Side-chain replacements in a minibinder against Asp/Glu racemase

The target, Asp/Glu racemase, has the sequence: MKRRIGCLHAHYANIEYIEQAFSKVEAELLHFVDPALVYRVSSDDSFSLPDAERKVKEQIEWIAQARVDAILITCTNYVALLQDDQLAVTVPVIKIDEPFFDLVSHREGNQILLFTNPATVEGTMGRLQEYASAIGRRPDIEVRVIPDTFELFMQGNREQYKNVLAASIRELLAADQGKAISVAQLSMTEAARSVSEETGVAIGNPLDALAPYVENALFK

The starting minibinder has the sequence: MLEELIEELKELSRRVLSSKKLVTIKEYKELMKIVRALALDEDLTEETFKEVFADIGKGVLPQHARLYHKLKKYGEGVFQYRLQQRRNQ

Structure prediction before any mutation:
């Protein structure tokens, strides 16, 4: 029996990433995209919080009517507006960052979490700590920002970005073969996968965490 | 300075969370920014964090209780991240 996952996006570009994440999973993806809502959230200073929260709720309940087995919210702005306890849905509602946060939160021992964009560290780590606390976990995380690399990504220099990141990950593995390493940003996925293929060591990343987490939620 | 952040958060919280007016996205974003800045301040202790939010909570109208708890949980997460970074240094 093929499971159906309803996906709520703010941007069309996220469709490709989600299709990639589930490419080897027997699931049907239904994509719902609302760029107008994210525009209002980002740009309309007078938009009320209760109205924004109600709109996200309405979108999720609308998606639930498409006979879905789970709902995936890929926009962190919409996740921030979600009122879980007020949803009239009976299927799991999964937030884009939950699979990765769950992966990291359940690791034992010291682990390294890599970033390239320093502007995102405190926000991401705050939400990760919030998630971990809510499930009774206290992961031991060493955060490292790989210097001077995010500009390569912003300039469109994807190959150099990937190569510099992969080299950094390889150096960390050589220094401590048993240490768990994850990359915190979707842009780092290719480098993480490259090192994993080369070394046989799993490098955690947000894209690869999605399908196993969703499958587990569907079969419970 | 920590004292200035505390007063800024308390003042904005009073205007937003103790008012019957609907909270705007702009006000929500401003509260989140101040909470993050407060939680990252190296002089902030857990005791002071709890005291600040307890004071804010006294004036929160029922219609804003969910937002108040969201702000507190977010701040707690950022604060715990800061403490973990200090321990790893």
């Amino acid at each position: 029996m093929k499971r159906r996952i309803g996906c709520l996006h703010a941007h069309y570009a996220n469709i490709e990433y989600i299709e990639q994440a589930f490419s080897k999973v027997e699931a049907e993806l239904l994509h719902f995209v609302d760029p107008a809502l994210v525009y209002r959230v980002s740009s309309d200073d007078s938009f009320s919080l209760p109205d924004a929260e109600r709109k996200v709720k309405e979108q999720i309940e609308w998606i639930a009517q498409a006979r879905v087995d789970a709902i995936l919210i890929t926009c962190t702005n919409y996740v921030a507006l979600l009122q879980d306890d007020q949803l009239a849905v009976t299927v799991p509602v999964i937030k884009i960052d939950e699979p990765f946060f769950d992966l990291v939160s359940h690791r034992e021992g010291n682990q390294i979490l890599l970033f390239t964009n320093p502007a995102t560290v405190e926000g991401t780590m705050g939400r990760l700590q919030e998630y971990a606390s809510a499930i009774g976990r206290r992961p031991d995380i060493e955060v490292r920002v790989i210097p001077d690399t995010f500009e390569l990504f912003m300039q469109g220099n994807r190959e150099q970005y990937k190569n510099v990141l992969a080299a950094s990950i390889r150096e960390l593995l050589a220094a401590d073969q048993g240490k768990a390493i994850s990359v915190a940003q979707l842009s780092m996925t290719e480098a993480a996968r490259s090192v994993s293929e080369e070394t046989g060591v799993a490098i955690g990343n947000p894209l690869d965490a999605l399908a196993p987490y969703v499958e587990n939620a569907l079969f419970k | 300075m920590l004292e200035e952040l505390i007063e800024e958060l308390k003042e904005l919280s009073r205007r937003v969370l103790s008012s019957k007016k609907l909270v705007t996205i702009k006000e929500y974003k401003e509260l989140m920014k101040i909470v993050r800045a407060l939680a990252l301040d190296e002089d902030l202790t857990e005791e002071t964090f709890k005291e600040v939010f307890a004071d804010i909570g006294k004036g929160v109208l029922p219609q804003h209780a969910r937002l108040y708890h969201k702000l507190k949980k977010y701040g707690e997460g950022v604060f715990q991240y800061r403490l973990q970074q200090r321990r790893n240094q």

All structures and outcomes here come from computational predictions assessed at the interface, and none has been measured.

The first trial makes the replacements Lys26Arg and Leu67Phe in the starting design. Binder Lys26, in the second helix, rests against target Asp45, and binder Leu67, in the fourth, against target Leu49. One would expect this variant to bind the target more weakly, so the starting design remains the running best. Arg26 adds a backbone hydrogen bond to Asp45 and Phe67 still meets Leu49, but binder Thr24 loses touch with target Ser46. The larger side chains may unsettle this corner of the interface.

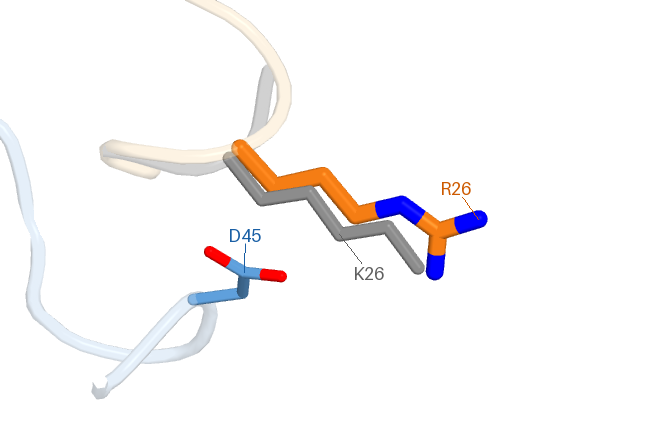
Lys26Arg beside target Asp45, with the old side chain gray, the new one orange and target residues blue. Throughout, dashed lines are the polar contacts of just the one model drawn; the text goes by what most predictions agree on, which may be fewer bonds.

The second trial combines Gly77Leu and Asn88Asp in the fourth helix. Binder Gly77 only grazes the target helix at Met125, Gly126, Gln129 and Glu130, while binder Asn88 hydrogen-bonds to the backbone of target Ile141. The binder with these replacements should bind less avidly than the running best, and they are dropped. Leu77 reaches Gly126 and Glu130, and binder Arg36 and Lys73 gain salt bridges to target Glu122 and Glu130. But Asp88, which cannot donate as the amide did, loses its hydrogen bond, and binder Gln84 and Gln85 let go of target Pro139 and Val143. Loosening the end of the helix seems to outweigh the gains.

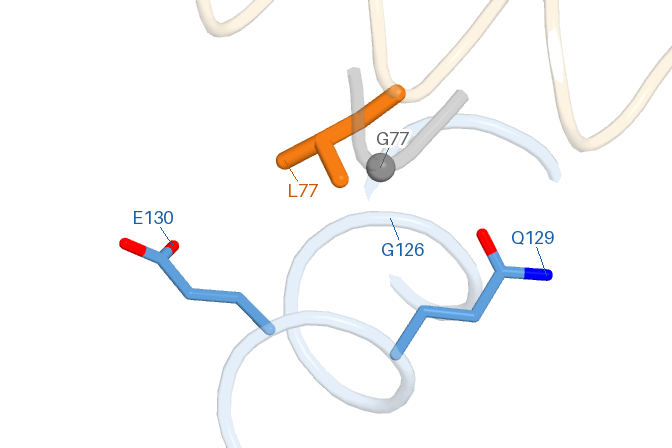
Gly77Leu with target Gly126, Gln129 and Glu130.

The third trial tries Lys29Leu and Arg36Met in the second helix. Binder Lys29 hydrogen-bonds to the backbone of target Val41, and binder Arg36 brushes target Glu122. After these replacements, the binder is predicted to hold on about as tightly as the running best, which stays unchanged. Leu29 finds no lasting partner, while Met36 settles against Glu122. Either the lysine's bond is worth little or the changes cancel.

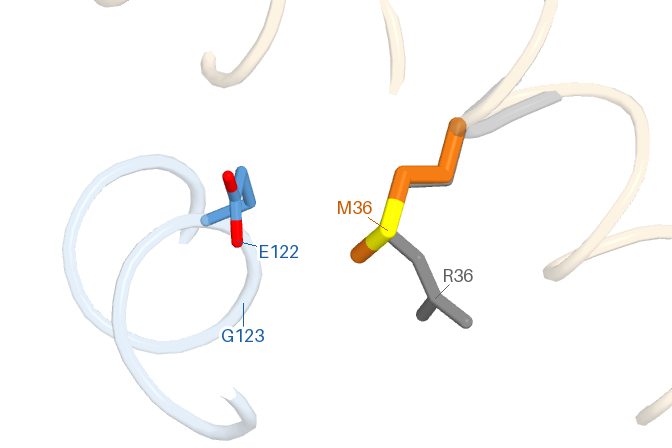
Arg36Met near target Glu122 and Gly123.

The fourth trial brings Lys73Arg and Tyr74Arg. Binder Lys73 lies against target Glu130, and binder Tyr74 only skims target Gly123 and Glu130. One would expect this variant to bind more tightly, and it becomes the running best. Both arginines form salt bridges with Glu130, and Arg74 also lies along target Gly126 and Arg127, although binder Tyr81 loses contact with target Glu122. Arginine's long reach and broad charged head probably suit this glutamate, but the credit belongs to the pair.

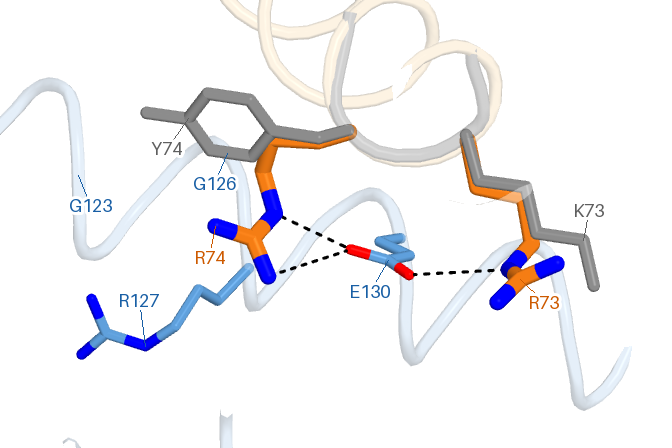
Tyr74Arg and Lys73Arg with target Gly123, Gly126, Arg127 and Glu130.

The fifth trial pairs Val23Thr with Gln84Tyr. Binder Val23, in a loop, touches target Leu49 and shares a backbone hydrogen bond with it. Binder Gln84 hydrogen-bonds to target Gln129 and to the backbone of Pro139 and Ile141. The binder with these replacements should bind far less avidly than the running best, and neither is kept. Thr23 preserves the valine's contacts, but Tyr84 forfeits the hydrogen bonds and merely brushes Pro139. That is the likelier cause, and a new salt bridge from binder Lys70 to target Glu53 does not make up for it.

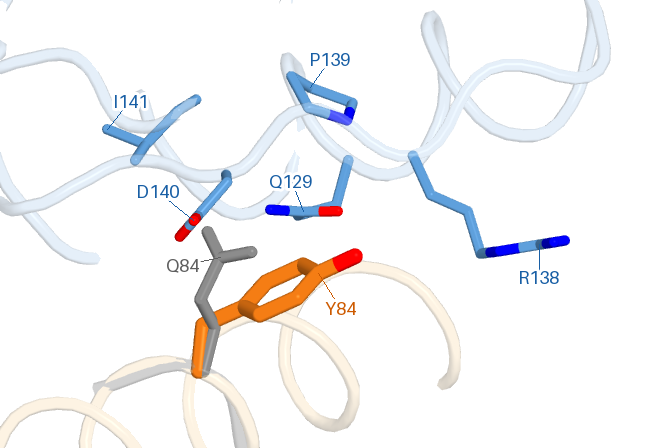
Gln84Tyr among target Gln129, Arg138, Pro139, Asp140 and Ile141.

The sixth trial makes Gln84Asn and Asn88Ser, shortening the binder side chains that both bond to the backbone of target Ile141. After these replacements, the binder is predicted to hold on more loosely than the running best, so both are set aside. Asn84 only just reaches target Gln129, and Ser88 only just reaches Ile141. Asparagine offers the same amide as glutamine, which suggests that length matters at position 84 as well as chemistry.

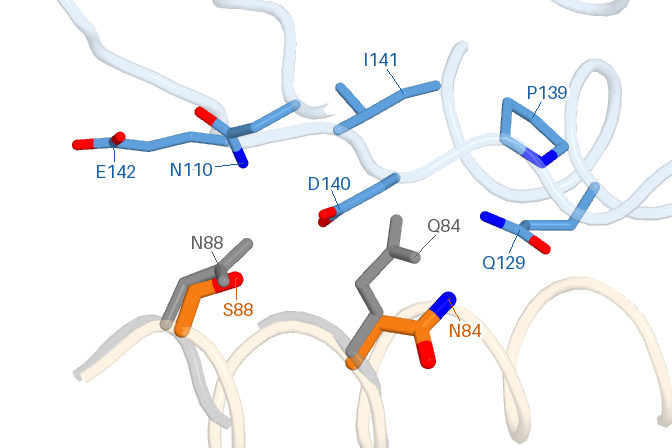
Gln84Asn and Asn88Ser with target Asn110, Gln129 and Pro139 through Glu142.

The seventh trial combines Tyr28Trp and Gln84Leu. Binder Tyr28 leans on target Leu49, and binder Gln84 ties together target Gln129, Pro139 and Ile141. One would expect this variant to bind much more weakly than the running best, and it is discarded. Trp28 still meets Leu49, and binder Leu22 and Tyr81 pick up target Pro50 and Glu122. Leu84 fits against Ile141 but cannot hydrogen-bond through its side chain. Hydrophobic contact appears a poor substitute here, though the tryptophan may share the blame.

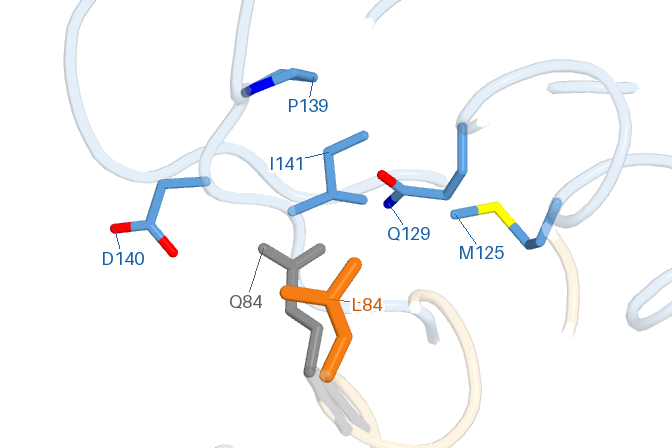
Gln84Leu with target Met125, Gln129, Pro139, Asp140 and Ile141.

The eighth trial introduces Gln80Glu and Asn88His. Binder Gln80 rests on target Gln129, and binder Asn88 bonds to the backbone of target Ile141. The binder with these replacements should bind more avidly than the running best, and it takes over that role. Glu80 keeps Gln129 and adds a salt bridge to target Arg138. His88 trades the Ile141 bond for hydrogen bonds to target Asn110 and Asp140, and lies against Glu142. The added charge pair and a ring that finds partners where aspartate and serine did not could both contribute.

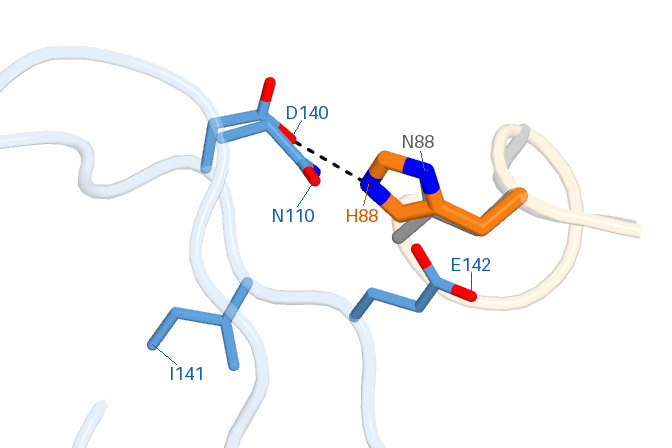
Asn88His with target Asn110, Asp140, Ile141 and Glu142.

The ninth trial makes Lys33Glu and Leu83Glu, in the binder's second and fourth helices. Neither original residue keeps any regular contact with the target. After these replacements, the binder is predicted to hold on about as tightly as the running best, and they are not adopted. The glutamates find no partners either, so added negative charge seems to matter little at these positions.

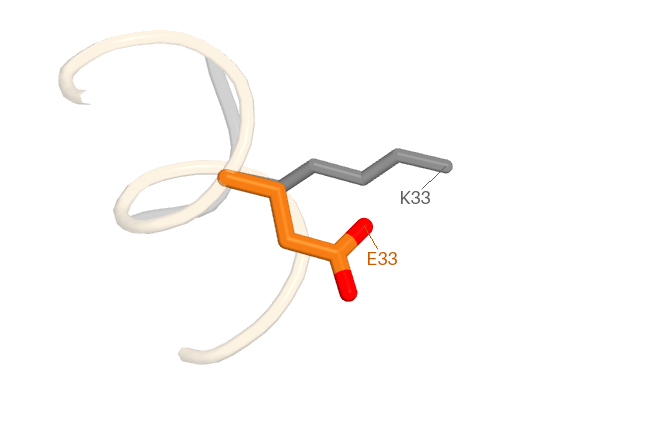
Lys33Glu, with no target residue close enough to be drawn.

The tenth trial tries Tyr28Arg and Gly77Ala. Binder Tyr28 sits against target Leu49, and binder Gly77 lightly touches the target helix around Gly126. One would expect this variant to bind much more weakly, and the running best stands. No reliable bound arrangement emerges, so contacts cannot explain the result. A charge may be unwelcome beside Leu49, or position 77 may have little room, which would also fit the earlier leucine.

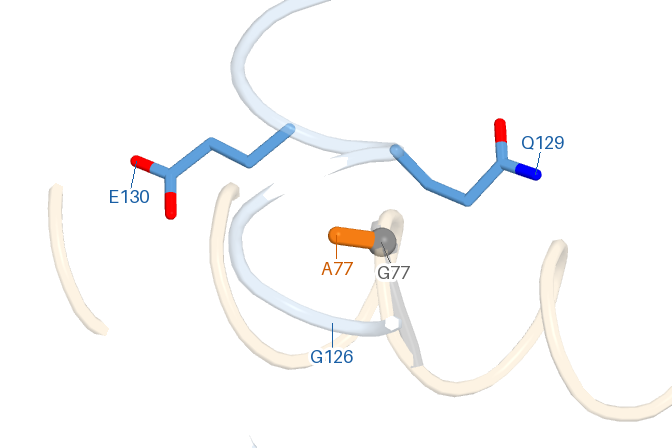
Gly77Ala, laid onto the earlier design's pose, with target Gly126, Gln129 and Glu130.

The eleventh trial pairs Lys29Met with Arg74Asn. Binder Lys29 bonds to the backbone of target Val41, while binder Arg74 lies on target Arg127 and pairs with Glu130. The binder with these replacements should bind less avidly than the running best, and both are dropped. Met29 loses contact, the short, neutral Asn74 only skims the target helix, and binder Arg36 ends up near the like charge of target Arg127. Since losing Lys29 was tolerated earlier, the missing salt bridge is the stronger suspect.

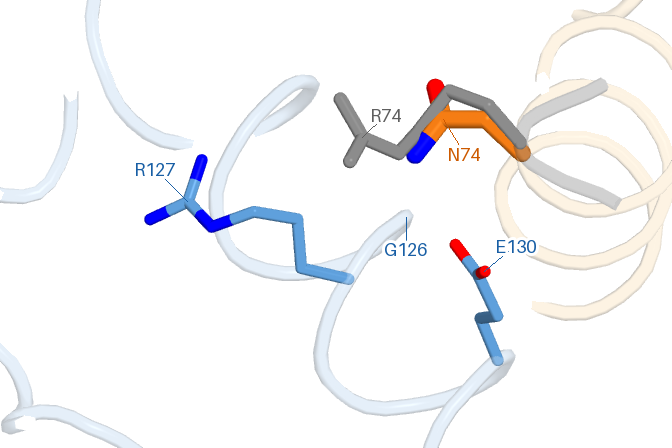
Arg74Asn with target Gly126, Arg127 and Glu130.

The twelfth trial combines Val23Phe and Arg36Lys. Binder Val23 holds target Leu49, and binder Arg36, in the current running best, forms a salt bridge with target Glu122. After these replacements, the binder is predicted to hold on far more loosely, and neither is retained. Phe23 keeps the Leu49 contacts and binder Leu22 gains target Pro50, while Lys36 falls away from Glu122. The lost bridge may matter, but methionine at 36 was tolerated earlier, and the contacts do not fully explain so large a drop.

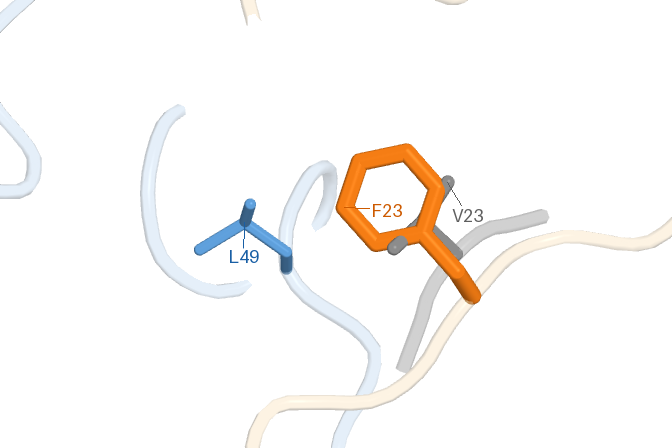
Val23Phe beside target Leu49.

The thirteenth trial makes Lys70Ile and Gln84Tyr. Binder Lys70 hydrogen-bonds to the backbone of target Ala80, and binder Gln84 to that of target Pro139 and Ile141. One would expect this variant to bind much more weakly than the running best, and it is set aside. The prediction finds no dependable placement for the binder. Both replacements remove side chains that bond to target backbone, and Tyr84 has already featured in a large loss, so the cost of Ile70 is unknown.

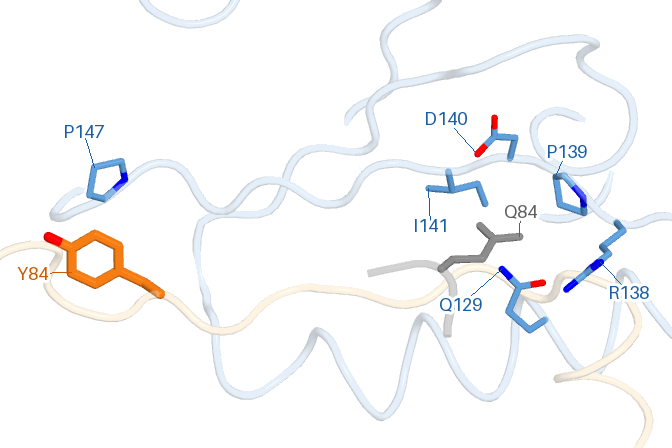
Gln84Tyr, laid onto the earlier design's pose, with target Gln129, Arg138 through Ile141, and Pro147.

The fourteenth trial tries Val23Glu and Glu80Gln. Binder Val23 sits on target Leu49, and binder Glu80 touches target Gln129 and pairs with Arg138. The binder with these replacements should bind far less avidly than the running best, which is kept. Its position on the target is too uncertain to read contacts from. Gln80 gives up the charge needed for the salt bridge, but earlier designs docked with that residue, which casts more suspicion on placing a carboxylate beside Leu49.

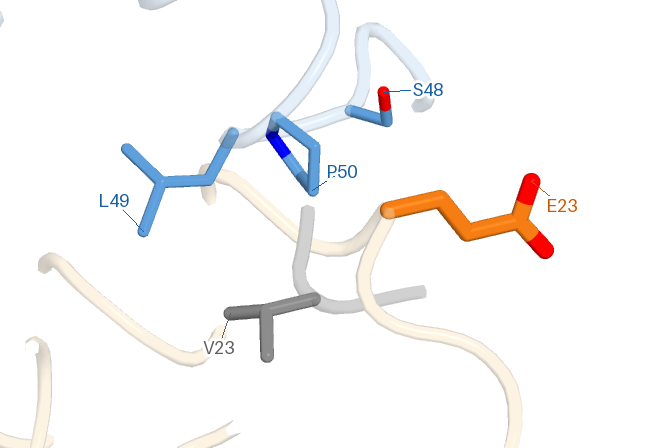
Val23Glu, laid onto the earlier design's pose, with target Ser48, Leu49 and Pro50.

The fifteenth trial combines Arg74Gln and Gln85Phe. Binder Arg74 touches target Arg127 and pairs with Glu130, while binder Gln85 rests on target Val143 and hydrogen-bonds to the backbone of Ile141 and Val143. After these replacements, the binder is predicted to hold on far more loosely than the running best, and both are discarded. Here too no trustworthy complex results. Removing a charge pair together with an amide that grips the target strand is a plausible cause, though their shares cannot be separated.

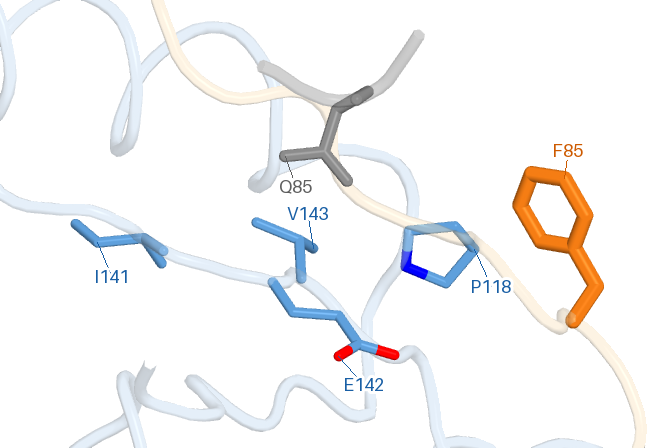
Gln85Phe, laid onto the earlier design's pose, with target Pro118, Ile141, Glu142 and Val143.

The sixteenth trial makes Leu22Pro and Val78Leu. Binder Leu22, in the loop, touches target Ser48, and binder Val78, in the fourth helix, grazes target Glu122 and Gly126. One would expect this variant to bind more tightly, and it becomes the running best. Pro22 shifts its contact to target Pro50 and Leu78 settles onto Gly126, while binder Arg74 leaves target Arg127. Proline may steady the loop, and leucine may better fill the space over the glycine, but neither is tested alone.

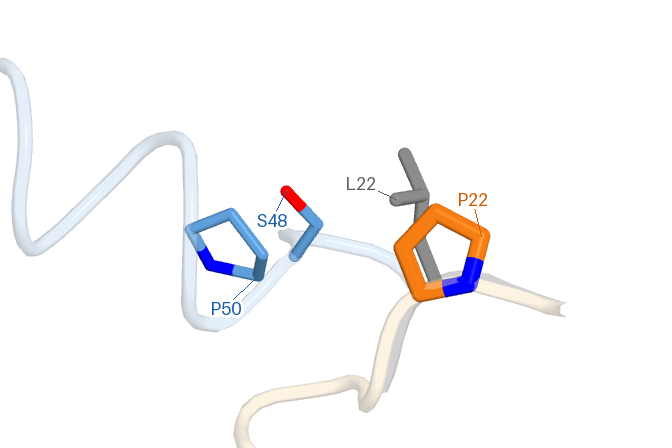
Leu22Pro with target Ser48 and Pro50.

This design is the best overall, carrying Leu22Pro, Lys73Arg, Tyr74Arg, Val78Leu, Gln80Glu and Asn88His. Its interface is confidently modelled, and it is predicted to bind far more tightly than the start.

Its sequence is: MLEELIEELKELSRRVLSSKKPVTIKEYKELMKIVRALALDEDLTEETFKEVFADIGKGVLPQHARLYHKLKRRGEGLFEYRLQQRRHQ

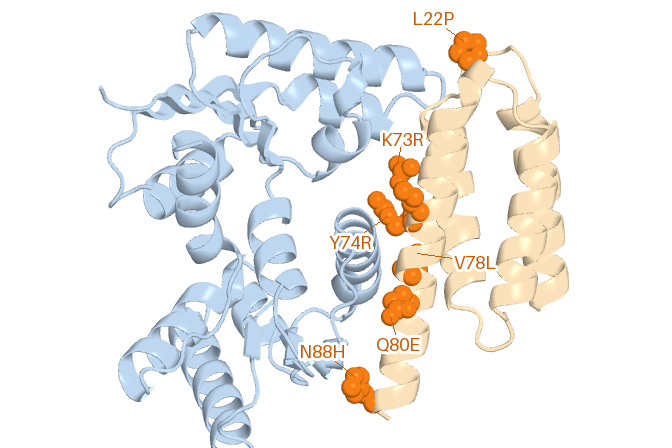
The whole final complex, with the target pale blue, the binder pale orange and the side chains that differ from the start as orange spheres.

The predictions favor a binder that meets the target strand from Asp140 to Val143 with polar side chains long enough to reach it. That means glutamine at binder positions 84 and 85 to bond with the target backbone, and histidine at 88. Every variant that puts a shorter, aliphatic or aromatic residue at 84 fares worse. Further back along the same binder helix, they favor arginines at 73 and 74 for target Glu130, glutamate at 80 for target Arg138, and leucine at 78 over target Gly126, with Tyr81 against target Val121, Met125 and Val143. Short, neutral residues at 74 and anything larger than glycine at 77 look best avoided.

Around target Leu49, the predictions favor keeping the nonpolar cluster of binder Val23, Ile25, Tyr28 and Leu67, with proline at 22 against target Pro50. Added bulk, polarity or charge within that cluster appears only in variants predicted to bind more weakly, while binder positions 29, 33 and 83 seem more forgiving. Because the replacements all come in pairs, these single-position preferences remain inferences.